Engineer: The target is a carrier domain-containing protein from Oxalobacteraceae: MSDFNNRAALEQKIADILRKLLMIEDDIVLDVKADLVGQIGLDSIEAFDAVATLHEILGESIPTTFNPKASNSIDLLSTYIFQQFGDTGVGKILAVDIDELNMADADDSL

The starting nanobody, numbered sequentially along the chain, is: EVQLLESGGGLVQAGDSLRLSCAASGRTSSIKASGWFRQAPGKEREFVAAIGSSSGVTYYADSVKGRFTISRDNAKNTVYLQMNSLKPEDTAIYYCAAASGYDLLRRRSERLYDYWGQGTQVTVSS

In silico complex, binder last:
Amino acid sequence: MSDFNNRAALEQKIADILRKLLMIEDDIVLDVKADLVGQIGLDSIEAFDAVATLHEILGESIPTTFNPKASNSIDLLSTYIFQQFGDTGVGKILAVDIDELNMADADDSL
Amino acid sequence: EVQLLESGGGLVQAGDSLRLSCAASGRTSSIKASGWFRQAPGKEREFVAAIGSSSGVTYYADSVKGRFTISRDNAKNTVYLQMNSLKPEDTAIYYCAAASGYDLLRRRSERLYDYWGQGTQVTVSS
Repeated sequence: MSDFNNRAALEQKIADILRKLLMIEDDIVLDVKADLVGQIGLDSIEAFDAVATLHEILGESIPTTFNPKASNSIDLLSTYIFQQFGDTGVGKILAVDIDELNMADADDSL
Repeated sequence: EVQLLESGGGLVQAGDSLRLSCAASGRTSSIKASGWFRQAPGKEREFVAAIGSSSGVTYYADSVKGRFTISRDNAKNTVYLQMNSLKPEDTAIYYCAAASGYDLLRRRSERLYDYWGQGTQVTVSS
């Protein structure tokens, strides 16, 4: 798969993962370049928690050098994943089954 | 299937330290997050701490931040809660919990956790 096709697929998959984790309504379009906090009202703590979840999917620890600005947009997250984990990490993200991300319904419990 | 067994509880004095252990057995590779909860007499069970199995990110309730440390030994399939500077308010039954889902945003929710230990009593006298 070419790097261009992988990049677009990765961006869409990250969007789908974020939509599931953050319970973003289906009619909200996620702009891959726009700031996530402004776009969906996500606070920075929730954004970092989503980053931690992505690393659980990758099976990798968060580097001590992690730049929190990488979580500002889907575009920046995609760049981070490519740079940090290469094609192997991209493949792990692309392989995620959205329906298997979380068995718990936290909205019902909160 | 995963089984969790807590140990290390006891009676201590304020200012003392205790280390709780949670040994996991069974299909331990399915565990994506581990946590500690506690329930004081007359209160609802509350979140204490959590750790992501791969990411290594740790989370703490405000009431224990700076005093408690969660850690994990993957070789032993064991999660620890180091409790320093204990206060009478820390008196509770402490429960270990484990989750097979990836969603660390819901770490405070009991529903994230599929597996629970039986609890171990911690009593802190003044």

Analyst: Every structure and binding outcome here is computed, and none is measured.

Engineer: Does S to Y at position 55, in CDR2, do anything to binding?

Analyst: Yes, it greatly weakens predicted binding. The serine hydrogen-bonds to target E56 through both side chain and backbone, and pairs backbones with target I62. Tyrosine yields no reliable complex, perhaps because its ring cannot fit there.

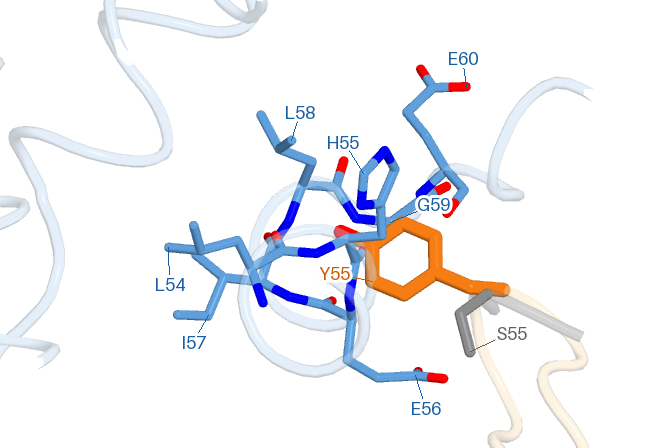
S to Y at 55 is overlaid on the earlier pose near target E56 and G59, with the old side chain gray, the new one orange and the target blue. Dashes in these pictures mark polar contacts in a single prediction; the text goes by what most predictions agree on, which may be fewer bonds.

Engineer: Is D to I at position 103, in CDR3, bad news?

Analyst: No, predicted binding improves greatly, making this the incumbent. Aspartate rests against target L21, whereas isoleucine only grazes target N102. The pose shifts, and binder Y102 gains backbone hydrogen bonds to target E100 and N102, though binder V57 and Y59 lose contacts. Removing a negative charge near this acidic surface may allow the new fit.

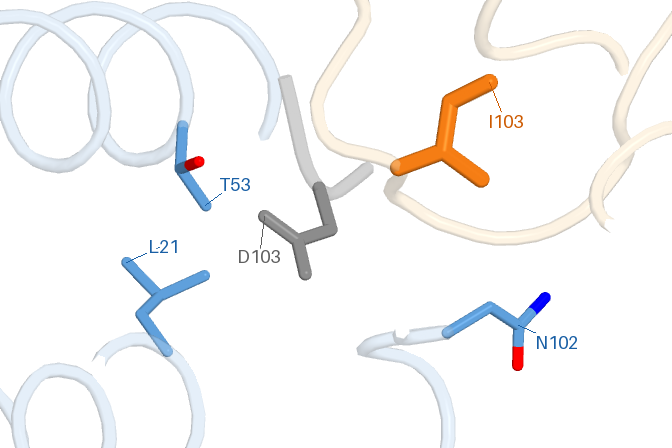
D to I at 103 is shown with target L21, T53 and N102.

Engineer: With S to G at 54 and R to F at 107, does the design hold on as well?

Analyst: No, it is predicted to hold far less well, with no dependable pose. Binder S54 lies against target E56 and G59 and pairs backbones with S61, while binder R107 hardly reaches the target. Glycine may loosen CDR2, but either change could be responsible.

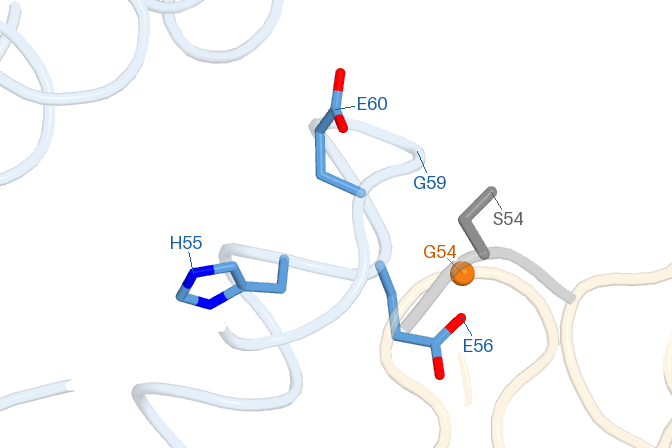
S to G at 54 is shown with target E56, G59 and E60.

Engineer: Is the binder improved by G to K at 101, in CDR3?

Analyst: The predictions say so, and this becomes the incumbent. Glycine only brushes target E100. Lysine hydrogen-bonds to the backbone of target D99 and lies along E100, L101 and N102. A long, positive side chain plausibly suits that acidic stretch.

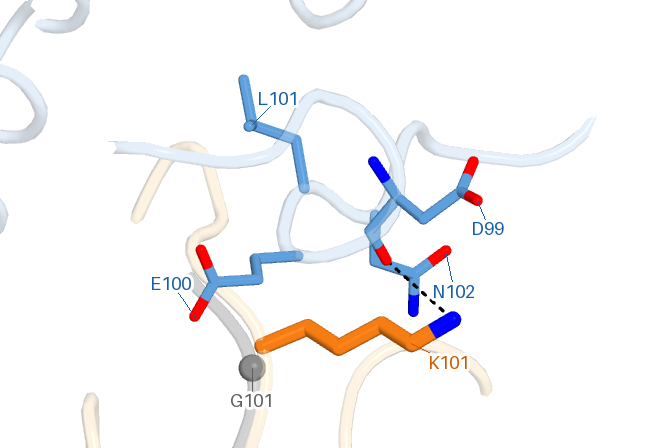
G to K at 101 is shown with target D99 through N102.

Engineer: How would I to T at 103 with S to Y at 109 affect engagement, both in CDR3?

Analyst: Modelled engagement weakens. Threonine keeps isoleucine's backbone bond to target T53, and tyrosine, like serine, just skims target D108. Elsewhere, binder S54 and K101 lose their bonds to target S61 and D99, respectively. Neither change can be singled out.

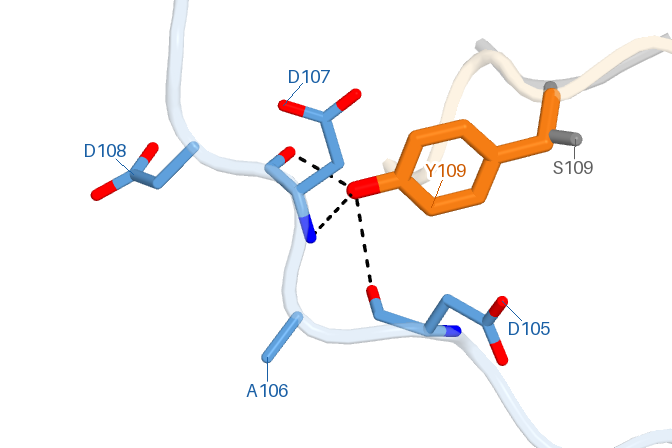
S to Y at 109 is shown with target D105 through D108.

Engineer: Would dropping Y to K at 102 from the panel mean missing a better binder?

Analyst: No, predicted binding falls sharply, and no credible pose emerges. The tyrosine sits among target E56, I57, V96, E100 and L101, with backbone bonds to E100 and N102. Its broad ring probably fills this partly hydrophobic site in a way lysine cannot, despite the acids nearby.

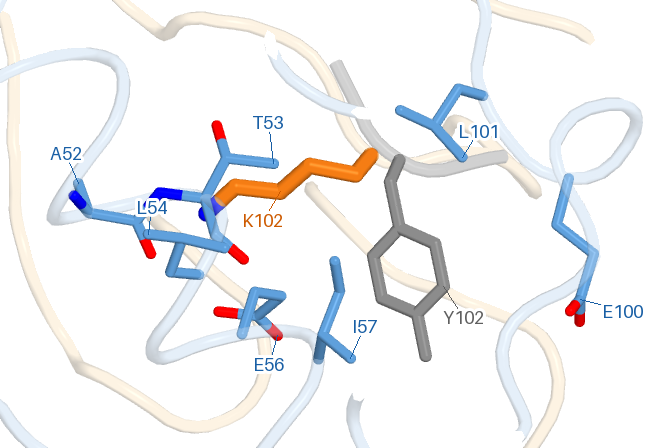
Y to K at 102 is overlaid on the earlier pose near target E56, I57, E100 and L101.

Engineer: Do R to P at 108 and S to N at 109 do anything to binding?

Analyst: Yes, they strengthen it in the model, and both enter the incumbent. Position 108 makes no lasting contact either way, and 109 trades a glancing touch on target D108 for one on D105. The contacts don't explain the gain. Proline might stiffen CDR3, but its contribution isn't isolated.

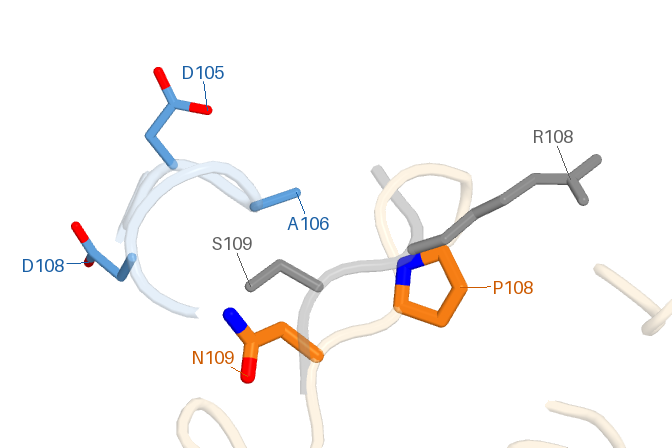
R to P at 108 and S to N at 109 are shown with target D105, A106 and D108.

Engineer: Are R to Y at 111 and L to I at 112, late in CDR3, bad news?

Analyst: Yes, predicted binding is far worse, without a trustworthy pose. Binder R111 has no consistent target contact, while L112 nestles against target N102 and A104. Isoleucine's earlier branching might spoil that fit, or tyrosine might disturb the loop.

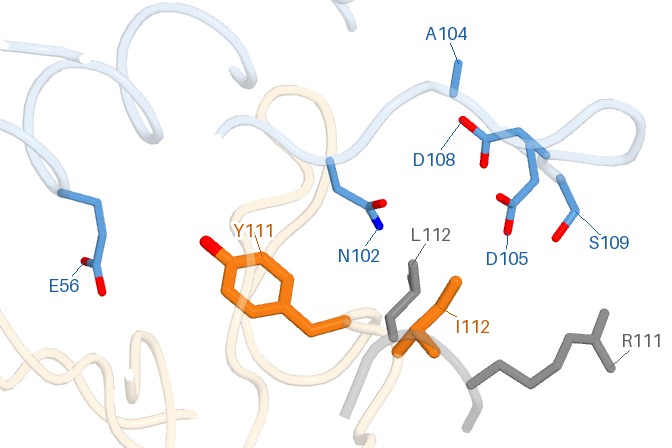
R to Y at 111 and L to I at 112 are shown with target N102, A104 and D105.

Engineer: Does the design with S to N at 54 hold on as well?

Analyst: Yes, about as well in the predictions, so the incumbent stays. Asparagine keeps serine's contacts and adds a hydrogen bond to target E56's backbone, while binder S55 loses its bond to target I62. Another small polar residue seems tolerable here.

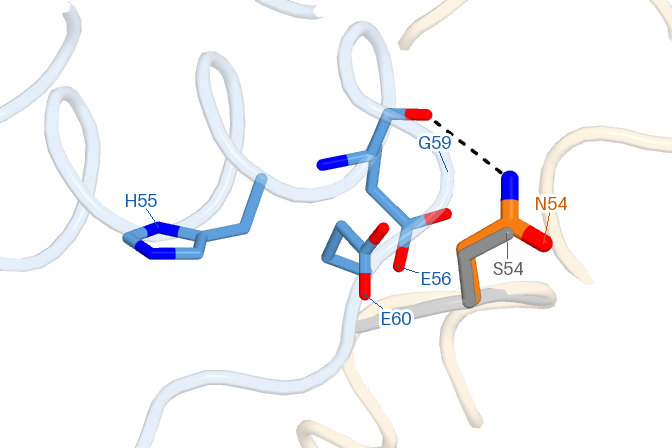
S to N at 54 is shown with target H55, E56 and G59.

Engineer: Is the binder improved by L to F at 112 alone?

Analyst: It appears not; predicted binding worsens. Phenylalanine keeps leucine's contacts with target N102 and A104 and also reaches M103. However, binder L104 loses M103, and binder S55 loses its bond to target I62. The larger ring may displace its neighbors.

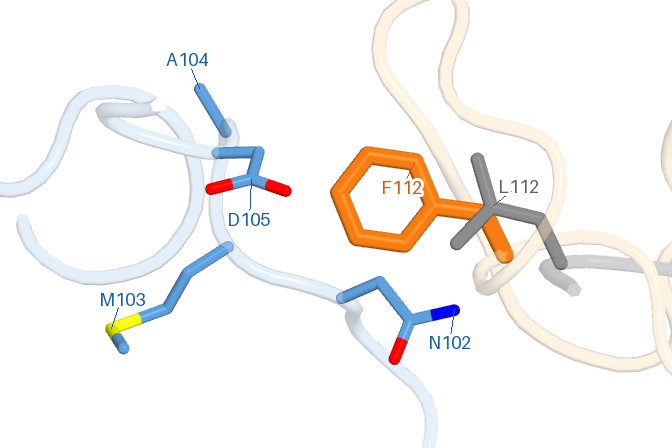
L to F at 112 is shown with target N102, M103 and A104.

Engineer: How would I to S at 103 with D to N at 114 affect engagement?

Analyst: Predicted engagement weakens. Serine replaces isoleucine's light touches on target N102 and M103 with a backbone bond to T53, and CDR3 position 114 makes no stable contact either way. CDR2 loses its backbone pairing with target S61 and I62. Both designs with a small polar replacement for binder I103 decline, but each carries a second change.

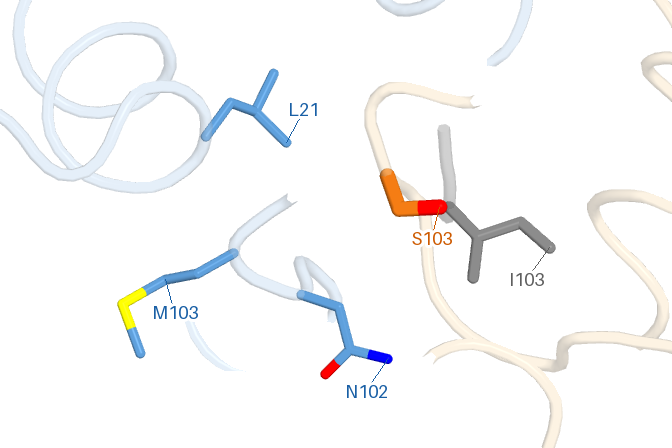
I to S at 103 is shown with target L21, N102 and M103.

Engineer: Would skipping R to N at 106, in CDR3, mean missing a better binder?

Analyst: No, computed binding declines. Arginine lies against target I45 and forms a salt bridge with D49 on the same helix. Asparagine still touches D49 and bonds to it through its own backbone, but lacks the charge and reach that probably matter here.

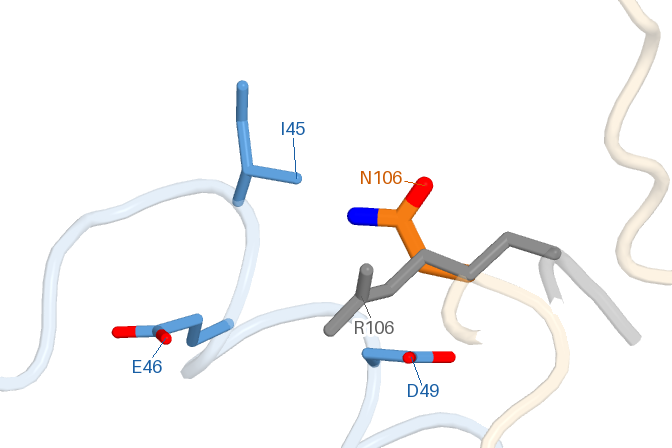
R to N at 106 is shown with target I45, E46 and D49.

Engineer: Does V to T at 57, in CDR2, do anything to binding?

Analyst: Yes, it weakens the predicted binding. Valine leans on target F48, whereas threonine meets A52 instead, and binder S55 loses its bond to target I62. The two side chains are similar in shape, so the hydroxyl may simply suit this nonpolar patch less well.

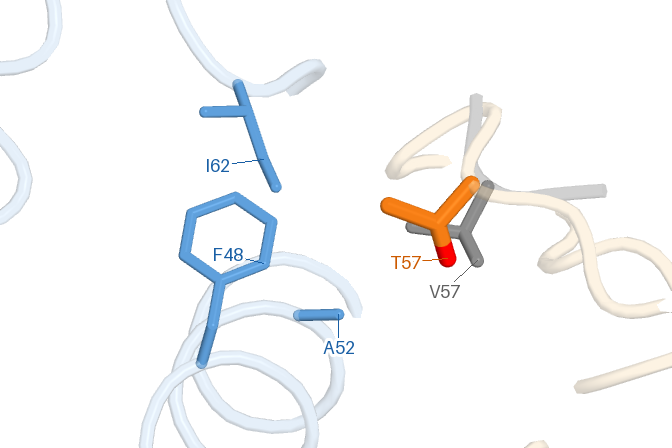
V to T at 57 is shown with target F48, A52 and I62.

Engineer: Is S to G at 54 with L to F at 104, in CDR3, bad news?

Analyst: Yes, the predicted loss is large. Glycine keeps the backbone bond to target E56 but loses G59 and S61. Phenylalanine keeps leucine's contact with target D49 and trades M103 for L21. Both designs with glycine at 54 fare badly, which casts suspicion on it without isolating it.

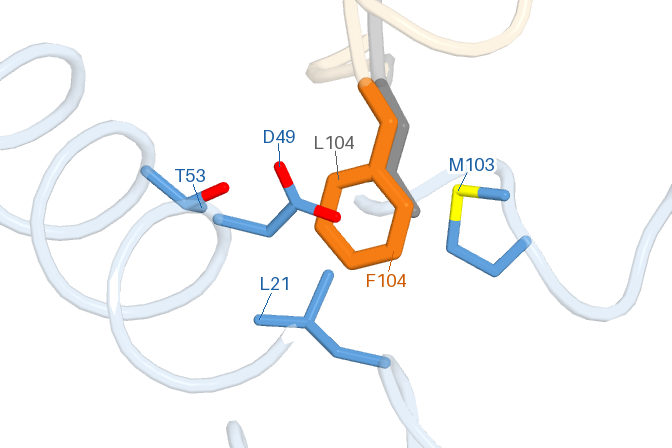
L to F at 104 is shown with target L21, D49 and M103.

Engineer: Does the design with S to P at 53, in CDR2, hold on as well?

Analyst: Yes, predicted binding is about the same, and the incumbent stays. Proline replaces serine's backbone hydrogen bond to target E56 with packing against that residue, so the bond seems replaceable.

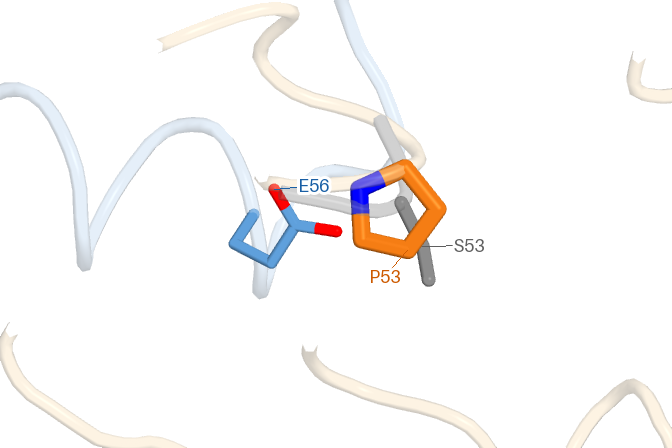
S to P at 53 is shown with target E56.

Engineer: Is the binder improved by S to G at 55?

Analyst: It appears not; predicted binding drops steeply, leaving no convincing pose. Glycine removes the hydroxyl that bonds to target E56 and may loosen the backbone pairing with I62. Since tyrosine also fares badly, the site seems to need both serine's small size and its well-placed hydroxyl.

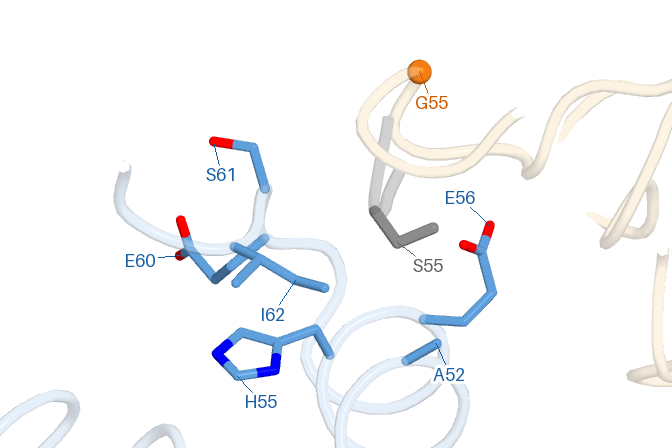
S to G at 55 is overlaid on the earlier pose near target E56, S61 and I62.

Engineer: How would S to H at 54 with K to Y at 101 affect engagement?

Analyst: It weakens greatly in the model. Histidine preserves serine's contacts. Tyrosine touches target E100 and M103 but gives up lysine's bond to D99, and binder R106 loses its salt bridge to target D49. That points toward position 101, though histidine isn't cleared.

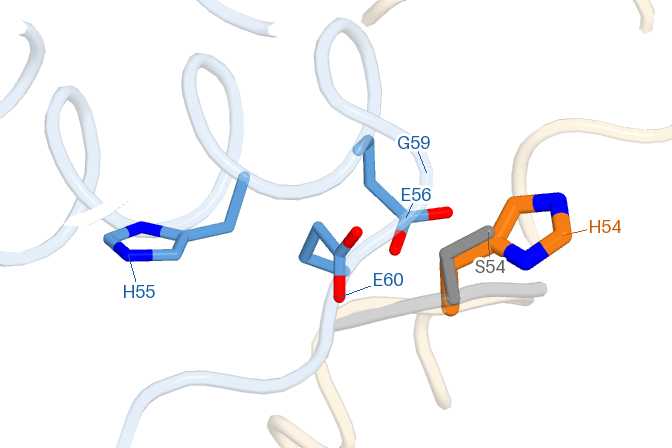
S to H at 54 is shown with target H55, E56 and G59.

Engineer: Which design is best overall?

Analyst: The incumbent carrying G to K at 101, D to I at 103, R to P at 108 and S to N at 109. It has a confidently modelled interface and is predicted to bind far better than the start.

Its sequence is: EVQLLESGGGLVQAGDSLRLSCAASGRTSSIKASGWFRQAPGKEREFVAAIGSSSGVTYYADSVKGRFTISRDNAKNTVYLQMNSLKPEDTAIYYCAAASKYILLRRPNERLYDYWGQGTQVTVSS

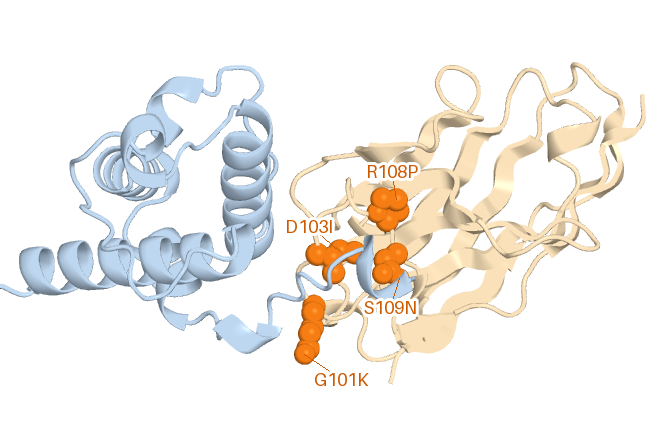
The final complex shows the target in pale blue, the binder in pale orange and the changed side chains as orange spheres.

Engineer: What does this target want from a binder?

Analyst: The predictions favor a CDR2 that hydrogen-bonds to target E56 and pairs backbones with the S61–I62 loop. That means serine at binder position 55, a small polar residue at 54, and nonpolar valine at 57 against target F48. Binder position 53 accepts serine or proline.

In CDR3, they favor an aromatic ring at 102, between target I57 and L101, and long positive side chains at 101 and 106, facing target D99 and D49. Isoleucine is preferred over aspartate at 103, and leucine over phenylalanine at 112. Proline at 108 and asparagine at 109 help as a pair, for unclear reasons.

The predictions argue against glycine or bulk at binder position 55, a hydroxyl at 57 and losing the charge at 106, and less certainly against glycine at 54. Even on this acidic target, lysine does not replace the tyrosine at 102.